The starting design was a nanobody of 117 residues that settled into no reliable position on its target, pyridoxamine 5'-phosphate oxidase from Agrococcus. All structures and binding effects described here were computed rather than measured, and should be read as predictions.

Target sequence: MALDETARQHLLAQPLTPILAIERPGHPPIAVPVWHQYSPGGDAWILVGDDSEKARLLREAGSATLVVQEVQPRTHYASAACEVVEEHPATDAERRELAERYLPGAAVEQYLEVAAEFGPEVVFLLRPVAWRAADLTMS

Starting binder sequence: EVQLVESGGGLVQPGGSLRLSCVGSGRIFRFLTIGWYRQAPGQEPEFLARITSSGSTNYADSVKGRFTISRDLAKSTVYLQMDYLKPEDTAVYYCNANNEVHDYDAWGQGTQVTVSS

Here is the predicted structure of the unmutated complex.
Amino acid sequence: MALDETARQHLLAQPLTPILAIERPGHPPIAVPVWHQYSPGGDAWILVGDDSEKARLLREAGSATLVVQEVQPRTHYASAACEVVEEHPATDAERRELAERYLPGAAVEQYLEVAAEFGPEVVFLLRPVAWRAADLTMS
Amino acid sequence: EVQLVESGGGLVQPGGSLRLSCVGSGRIFRFLTIGWYRQAPGQEPEFLARITSSGSTNYADSVKGRFTISRDLAKSTVYLQMDYLKPEDTAVYYCNANNEVHDYDAWGQGTQVTVSS
């Protein structure tokens, strides 16, 4: 059963470590996990390495798809096809926001003390322009 | 930057065992997935095993049942226990530290394992 607008937006807003899919001309796309944030009704943003394949492909394609899935207690997914609308160097506040979403509270400060050792990172702002979303839970 | 130092390689007879160690320097090591790979001359690198920061493991079919990966976070060390070694296990063994979410990837210099009678 297809998810309505509110339900698909809510699902994408959950910290479910989305799969980011980006085209590669002449090759199968990449599909890899990222940390993200999403405001229902607005844009998503992701944090990736500045020198990464993800960043290169996002700059080349100007588009990407985010997919989140939850299988318990319900089997449902949301897939948002997005346009890249902005890129900027990641701030310490943005790193903290994602660490607080994805790490246990006790680990956040330890992570942030060493986060720069992962290398320079950038934020991409992704605007959803098309959705596929469904509750596949069966009775 | 994480620096990875492999050790424990050497010459061993078929059927023998070795334990490889990968010692990581750098404070992000605890957040990295650590993997072992090998490369024989003239061949492509081969994935063997990986262990996440939470301890989840994954093995290549070619080594399942013979190789065991383990991790000691307090010592910043990952081990590869290799049992029932065969001549085809002869290769340079590399440690890799990776975090796909943060686009991090680092490699050690490798340690030679030679299995011959």
């Amino acid at each position: 059963m297809a998810l309505d607008e509110t339900a698909r937006q809510h699902l994408l807003a959950q910290p479910l470590t989305p799969i980011l899919a980006i085209e590669r001309p002449g090759h199968p796309p990449i599909a890899v996990p990222v940390w993200h944030q999403y405001s229902p009704g607005g844009d998503a943003w992701i944090l990736v390495g500045d020198d990464s394949e993800k960043a290169r492909l996002l700059r080349e394609a100007g588009s990407a798809t985010l997919v989140v899935q939850e299988v318990q207690p319900r089997t449902h997914y949301a897939s948002a096809a997005c346009e890249v609308v902005e890129e900027h160097p990641a701030t310490d506040a943005e790193r903290r926001e994602l660490a607080e979403r994805y790490l246990p509270g006790a680990a956040v400060e330890q992570y942030l003390e060493v986060a720069a050792e992962f290398g320079p990172e950038v934020v991409f702002l992704l605007r959803p322009v098309a959705w596929r979303a469904a509750d596949l839970t069966m009775s | 930057e994480v620096q990875l130092v492999e050790s424990g390689g050497g010459l061993v007879q078929p059927g023998g065992s070795l334990r490889l160690s990968c010692v990581g320097s750098g404070r992000i090591f605890r957040f990295l997935t650590i993997g072992w790979y090998r490369q024989a001359p003239g061949q492509e690198p081969e994935f063997l095993a990986r262990i996440t920061s939470s301890g989840s493991t994954n093995y290549a079919d070619s080594v399942k049942g013979r190789f065991t990966i383990s991790r000691d976070l307090a010592k910043s060390t990952v081990y590869l226990q290799m049992d029932y070694l065969k001549p085809e296990d002869t290769a340079v063994y590399y440690c890799n530290a990776n975090n796909e979410v943060h686009d991090y990837d680092a490699w050690g210099q490798g340690t030679q394992v030679t299995v011959s009678s």

Residues are numbered sequentially along each chain, not by an antibody scheme. Each trial modified the baseline, meaning the best design up to that point.

## Trial 1: Position 102

The first mutation was histidine 102 to phenylalanine, in the binder's third antigen-binding loop, CDR3. Applied to this binder, it was predicted to be roughly neutral for binding. Neither version docked reliably enough for contacts to be assigned, and the starting design remained the baseline.

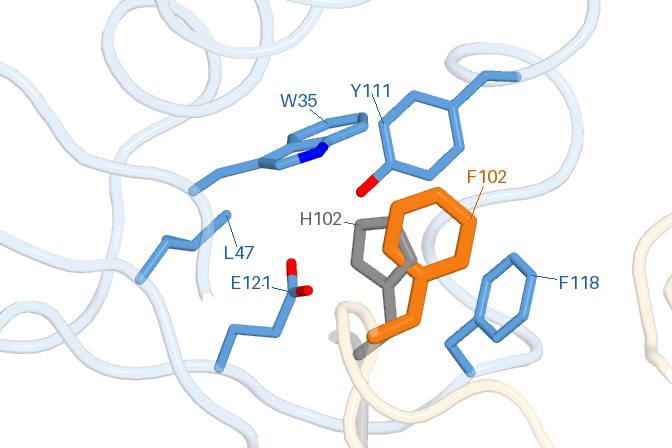
Binder histidine 102 (gray) to phenylalanine (orange), with target residues including Trp35, Tyr111 and Phe118 in blue. Each close-up shows one of several predicted models, with close polar atoms joined by dashes; the text goes by what most predictions agree on, which may be fewer bonds.

## Trial 2: Position 103

Next in CDR3, aspartate 103 to methionine replaced a short acidic side chain, with no established partners, by a longer nonpolar one. The mutation weakened the predicted interaction and was discarded. The binder's placement stayed uncertain.

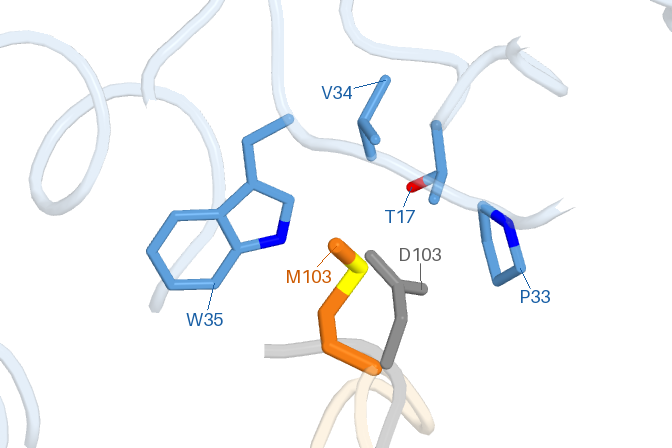
Binder aspartate 103 to methionine near target Thr17, Pro33 and Trp35, with the old binder laid onto the new pose.

## Trial 3: Position 103

Binder aspartate 103 to glutamate kept the negative charge but moved it one carbon farther out. What this did was reduce predicted binding, again without a dependable pose. Aspartate was retained, and charge alone seemed insufficient at this position.

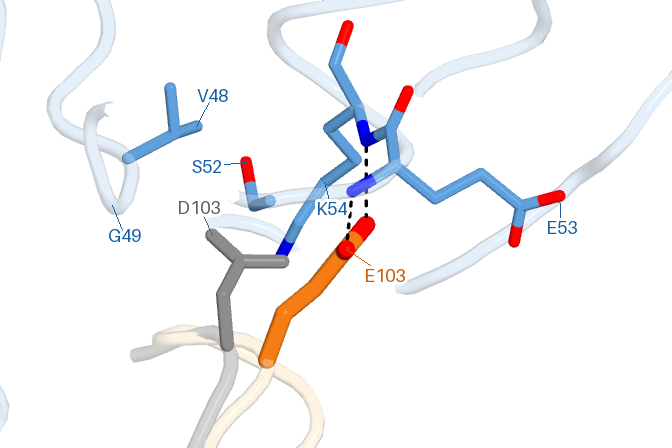
Binder aspartate 103 to glutamate, with target Gly49, Ser52 and Lys54.

## Trial 4: Position 103

Binder aspartate 103 to leucine kept a similar branched shape but removed the charge. In the model, it appeared to leave the binder worse at binding, and it was dropped. No contacts could be trusted, but the three substitutions together suggested that both the length and the charge of aspartate mattered.

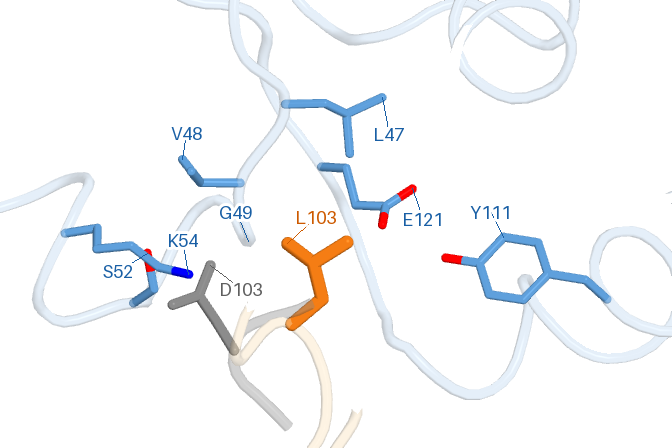
Binder aspartate 103 to leucine, with target Val48, Gly49, Ser52 and Lys54.

## Trial 5: Position 32

In the binder's CDR1 loop, leucine 32 to arginine put a long, positively charged side chain in place of a hydrophobic one whose partners were unknown. This was predicted to be detrimental to binding, so leucine stayed. Without a settled pose, the cause remained open.

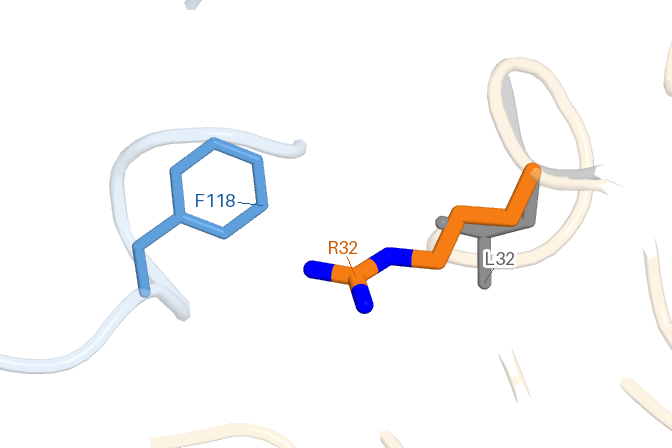
Binder leucine 32 to arginine, with target Phe118.

## Trial 6: Position 102

Binder histidine 102 to glycine removed the side chain altogether. It weakened the computed interaction and was not kept. The pose was still unresolved, but since phenylalanine had been tolerated, lost bulk or added loop flexibility was a plausible cause.

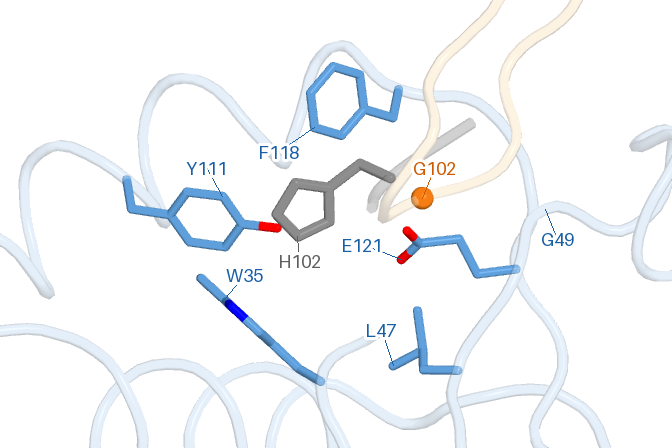
Binder histidine 102 to glycine, with target Trp35, Tyr111 and Phe118.

## Trial 7: Position 101

Valine 101 to isoleucine added one carbon to a CDR3 side chain that had no assignable contacts. Its effect was to boost predicted binding, and the variant became the baseline. The binder now adopted a defined pose, with Ile101 against target Pro33, Val34 and Trp35. The larger side chain probably fitted this nonpolar patch more fully.

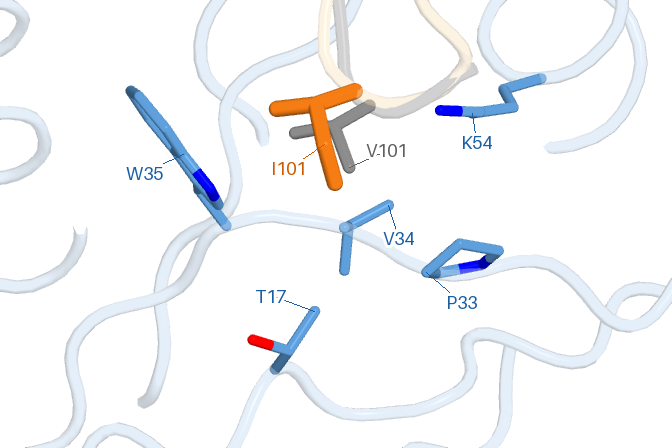
Binder valine 101 to isoleucine, with target Pro33, Val34 and Trp35.

## Trial 8: Position 102

Binder histidine 102 was changed to glutamine. The histidine had rested against target Trp35, Tyr111 and Phe118 and formed hydrogen bonds with Tyr111 and Glu121. In the model, the binder appeared no better or worse at binding, and the baseline stood. Gln102 still touched Tyr111 and Phe118 and kept the hydrogen bond to Tyr111, which may have been enough to stand in for the ring.

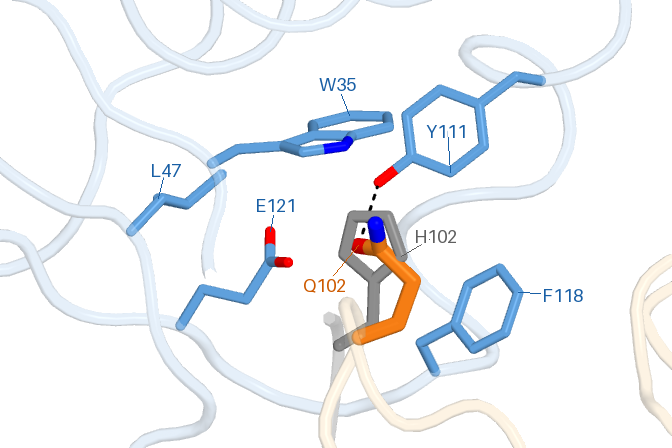
Binder histidine 102 to glutamine, with target Trp35, Tyr111, Phe118 and Glu121.

## Trial 9: Position 104

Tyrosine 104 to asparagine removed a CDR3 ring that lay against target Phe118. The mutation was predicted to be highly detrimental to binding and was rejected. The binder lost its defined pose, suggesting that a small amide could not replace the ring's packing or its support of the loop.

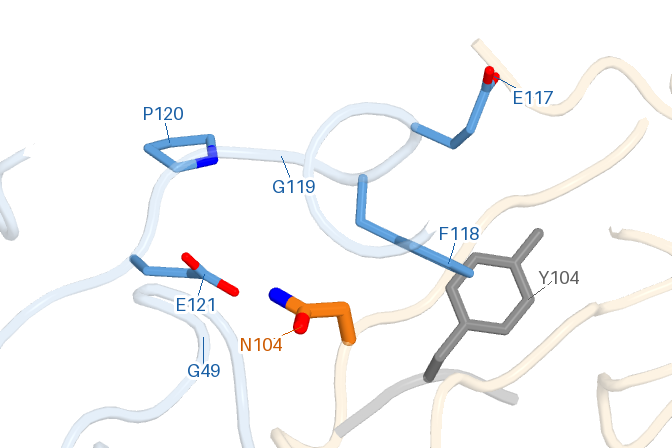
Binder tyrosine 104 to asparagine, with target Glu117, Phe118 and Pro120.

## Trial 10: Positions 31 and 99

Phenylalanine 31 to leucine in CDR1 was combined with asparagine 99 to tyrosine in CDR3. Binder Phe31 had touched target Gln110, Tyr111 and Val114, while binder Asn99 had touched target Phe118. The pair greatly weakened the predicted interaction, and neither was kept. No reliable pose remained, and this trial could not apportion the loss between the two mutations.

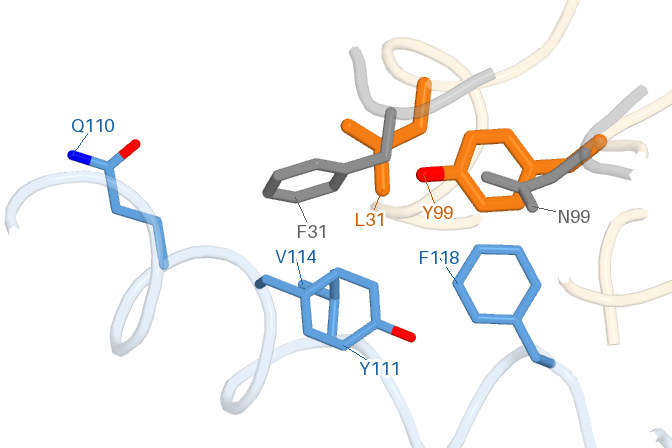
Binder phenylalanine 31 to leucine and asparagine 99 to tyrosine, with target Gln110, Tyr111, Val114 and Phe118.

## Trial 11: Position 27

Arginine 27 to histidine altered a CDR1 residue that touched target Val114 and formed a salt bridge with Glu117. What the mutation did was boost predicted binding, and it joined Ile101 in the baseline.

His27 lay against target Gln110 instead. Binder Val2 now reached target Glu117 and binder Phe31 reached target Ala107, while binder Asn99 left target Phe118. The shorter side chain may have let the binder sit better along the target helix, outweighing the lost salt bridge.

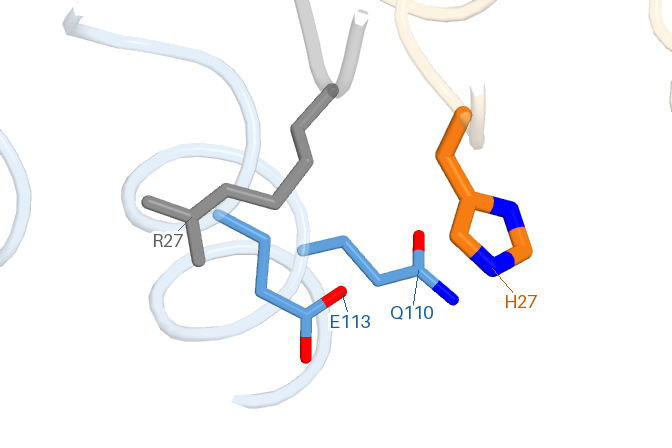
Binder arginine 27 to histidine near target Gln110 and Glu113, with the old binder laid onto the new pose.

## Trial 12: Position 31

Binder phenylalanine 31 to leucine was now made alone, replacing a ring that spanned target Ala107, Gln110, Tyr111 and Val114. The modeled binder appeared far worse at binding, and phenylalanine was retained.

Leu31 touched target Phe118 instead. Binder His27 and Arg30 lost their respective packing and hydrogen bond with target Gln110, and binder Val2 parted from target Glu117. The broad ring probably anchored CDR1 in a way that leucine, although hydrophobic, could not.

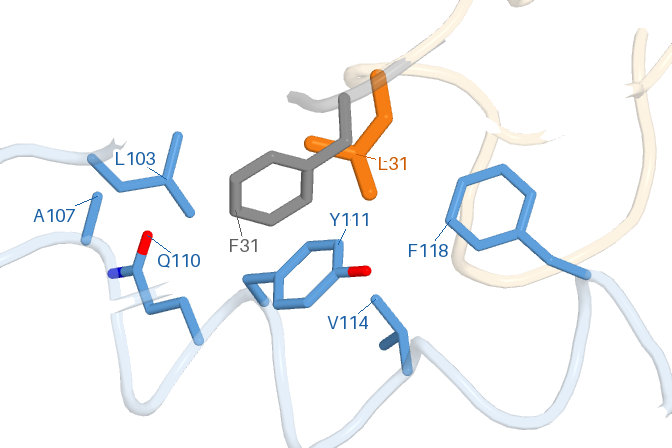
Binder phenylalanine 31 to leucine, with target Ala107, Gln110, Tyr111, Val114 and Phe118.

## Trial 13: Position 101

Binder isoleucine 101 to valine restored the original residue where isoleucine had contacted target Pro33, Val34 and Trp35. Applied to this baseline, the reversal was predicted to be strongly detrimental to binding, so Ile101 stayed. The pose became uncertain again, supporting the idea that the extra carbon helped seat CDR3.

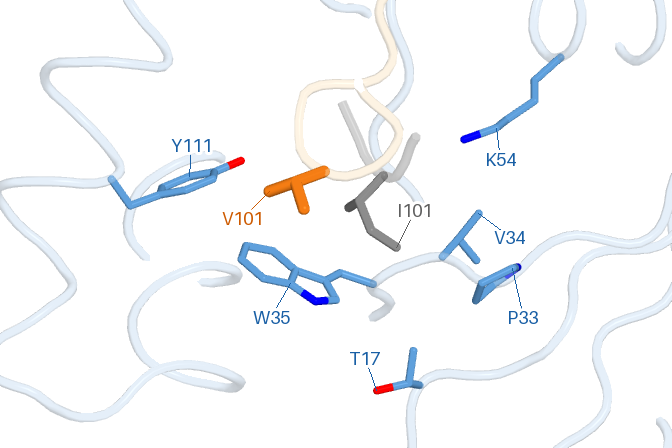
Binder isoleucine 101 to valine, with target Pro33, Val34 and Trp35.

## Trial 14: Positions 102 and 106

Histidine 102 to phenylalanine was paired with alanine 106 to arginine, both in CDR3. His102 had lain against target Trp35, Tyr111 and Phe118, with hydrogen bonds to Tyr111 and Glu121, whereas binder Ala106 had made no persistent contact. Together the mutations greatly strengthened the predicted interaction, and both entered the baseline.

Phe102 kept the aromatic neighbors without the hydrogen bonds, and Arg106 found no lasting partner on the target. Binder Phe31 gained contact with target Leu103, and binder Glu100 with target Val32 and Pro33, while binder Ile101 left target Val34. A nonpolar ring plausibly suited the aromatic cluster. However, it had been neutral in the starting design and Arg106 was never tried alone, so neither mutation could be credited separately.

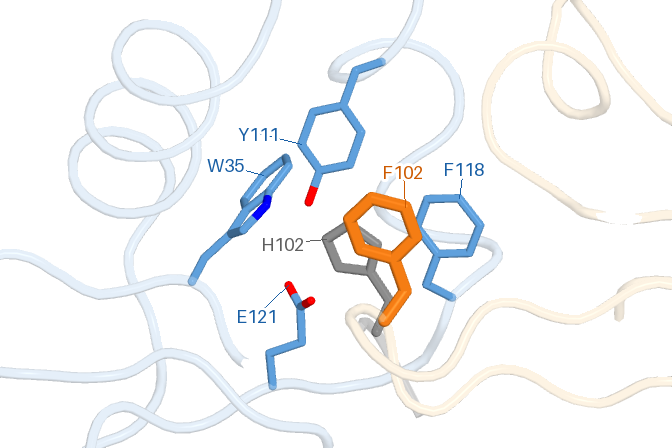
Binder histidine 102 to phenylalanine, with target Trp35, Tyr111, Phe118 and Glu121.

## Trial 15: Position 28

Isoleucine 28 to valine shortened a CDR1 side chain nestled against target Val114, Glu117 and Phe118. Its effect was to reduce predicted binding sharply, and it was discarded.

Val28 kept the same partners, but contacts changed around it. Binder His27 shifted from packing against target Gln110 to touching Val114, with a backbone hydrogen bond to Glu117. Binder Arg30 and Phe31 lost target Ala107 and Leu103, respectively, and binder Ile101 regained target Val34. The smaller residue may have drawn CDR1 into a poorer position along the helix.

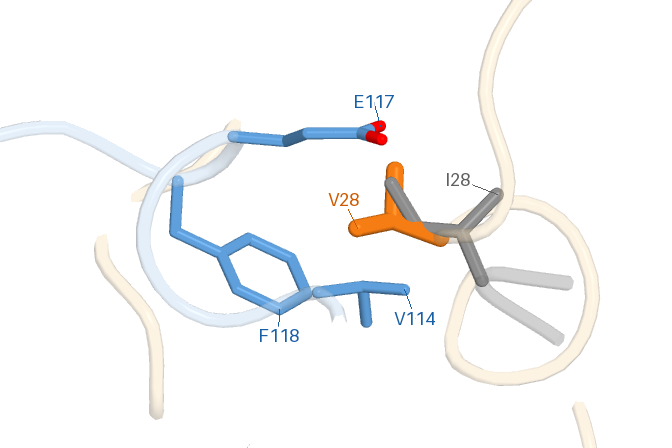
Binder isoleucine 28 to valine, with target Val114, Glu117 and Phe118.

## Trial 16: Positions 52 and 102

Threonine 52 to serine in CDR2 accompanied phenylalanine 102 to arginine in CDR3. Thr52 had no consistent target contact, while Phe102 sat against target Trp35, Tyr111 and Phe118. In the model, the pair left the binder much worse at binding, and the baseline was unchanged.

Binder Ser52 likewise made no lasting contact. Arg102 kept the aromatic partners and added a hydrogen bond to target Tyr111 and a salt bridge to Glu121, but came close to the like charge of target Arg95. Despite some new contacts elsewhere, binder Ile28 lost target Glu117 and Phe118, and binder Phe31 lost target Leu103. Repulsion and disturbed CDR1 packing may have outweighed the gains, although a contribution from the serine could not be excluded.

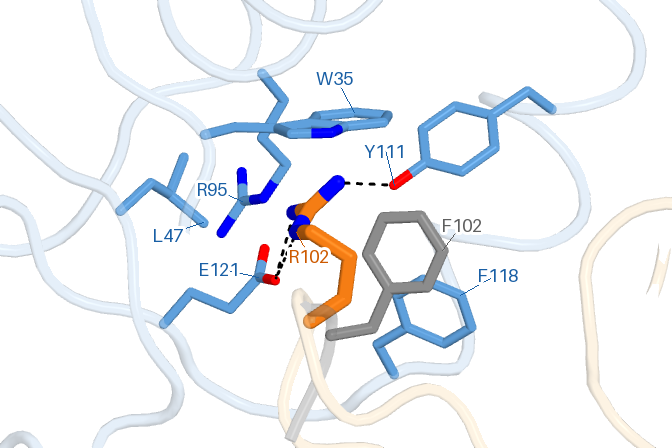
Binder phenylalanine 102 to arginine, with target Trp35, Arg95, Tyr111, Phe118 and Glu121.

## Trial 17: Position 31

Binder phenylalanine 31 to proline replaced the ring lying across target Leu103, Ala107, Gln110, Tyr111 and Val114. This was predicted to be severely detrimental to binding and was not adopted. The binder no longer docked reliably, probably because proline, like leucine, lacked the broad aromatic surface, and perhaps also because it constrained the backbone.

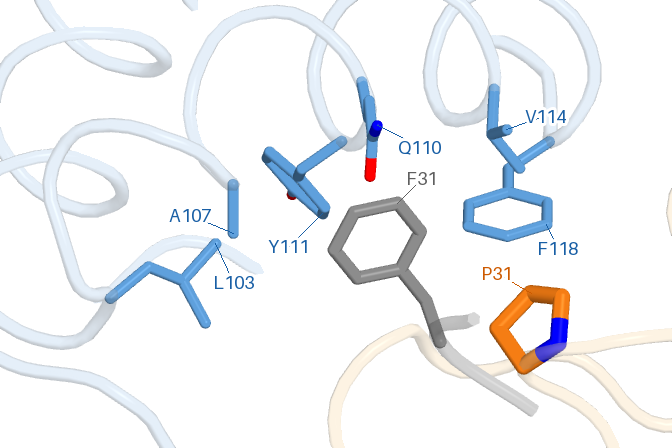
Binder phenylalanine 31 to proline, with target Leu103, Ala107, Gln110, Tyr111 and Val114.

## What the predictions favored

The best design came from trial 14 and carried arginine 27 to histidine, valine 101 to isoleucine, histidine 102 to phenylalanine and alanine 106 to arginine. It had a confidently modeled interface and was predicted to bind far better than the starting design.

Final binder sequence: EVQLVESGGGLVQPGGSLRLSCVGSGHIFRFLTIGWYRQAPGQEPEFLARITSSGSTNYADSVKGRFTISRDLAKSTVYLQMDYLKPEDTAVYYCNANNEIFDYDRWGQGTQVTVSS

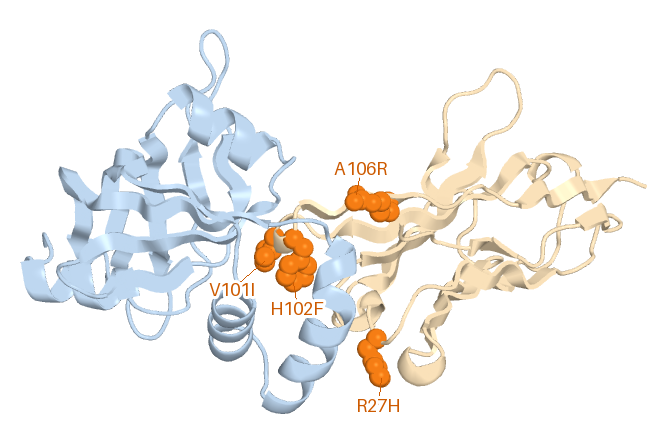
The whole final complex, with the target pale blue, the binder pale orange and the side chains that differ from the start as orange spheres.

The predictions favored closely fitted nonpolar side chains on two binder loops. In CDR1, an aromatic ring at position 31 and isoleucine at 28 covered the target's helical surface from Ala107 to Phe118, with histidine preferred to arginine at 27. In CDR3, isoleucine at 101 met target Pro33 and Trp35, and a sizable uncharged residue at 102 occupied the cluster of target Trp35, Tyr111 and Phe118. Binder Leu32 and Tyr104 added packing around target Phe118.

Polar contacts complemented this packing. Binder Asp103 and Glu100 formed salt bridges with target Lys54, and Asp103 also formed a hydrogen bond to the backbone of target Gly49, which might explain the earlier preference for a short acid. Binder His27 and Arg30 formed hydrogen bonds with target Gln110, as did binder framework residue Ser25 with target Glu117.

The predictions argued against trimming either binder isoleucine, 28 or 101, to valine, removing the rings at 31 or 104, replacing Asp103, or placing arginine at 32 or glycine at 102. Arginine at 102 was also suspect, though tested only in a pair. On this surface, preserving the fit of both loops appeared to matter more than adding a salt bridge.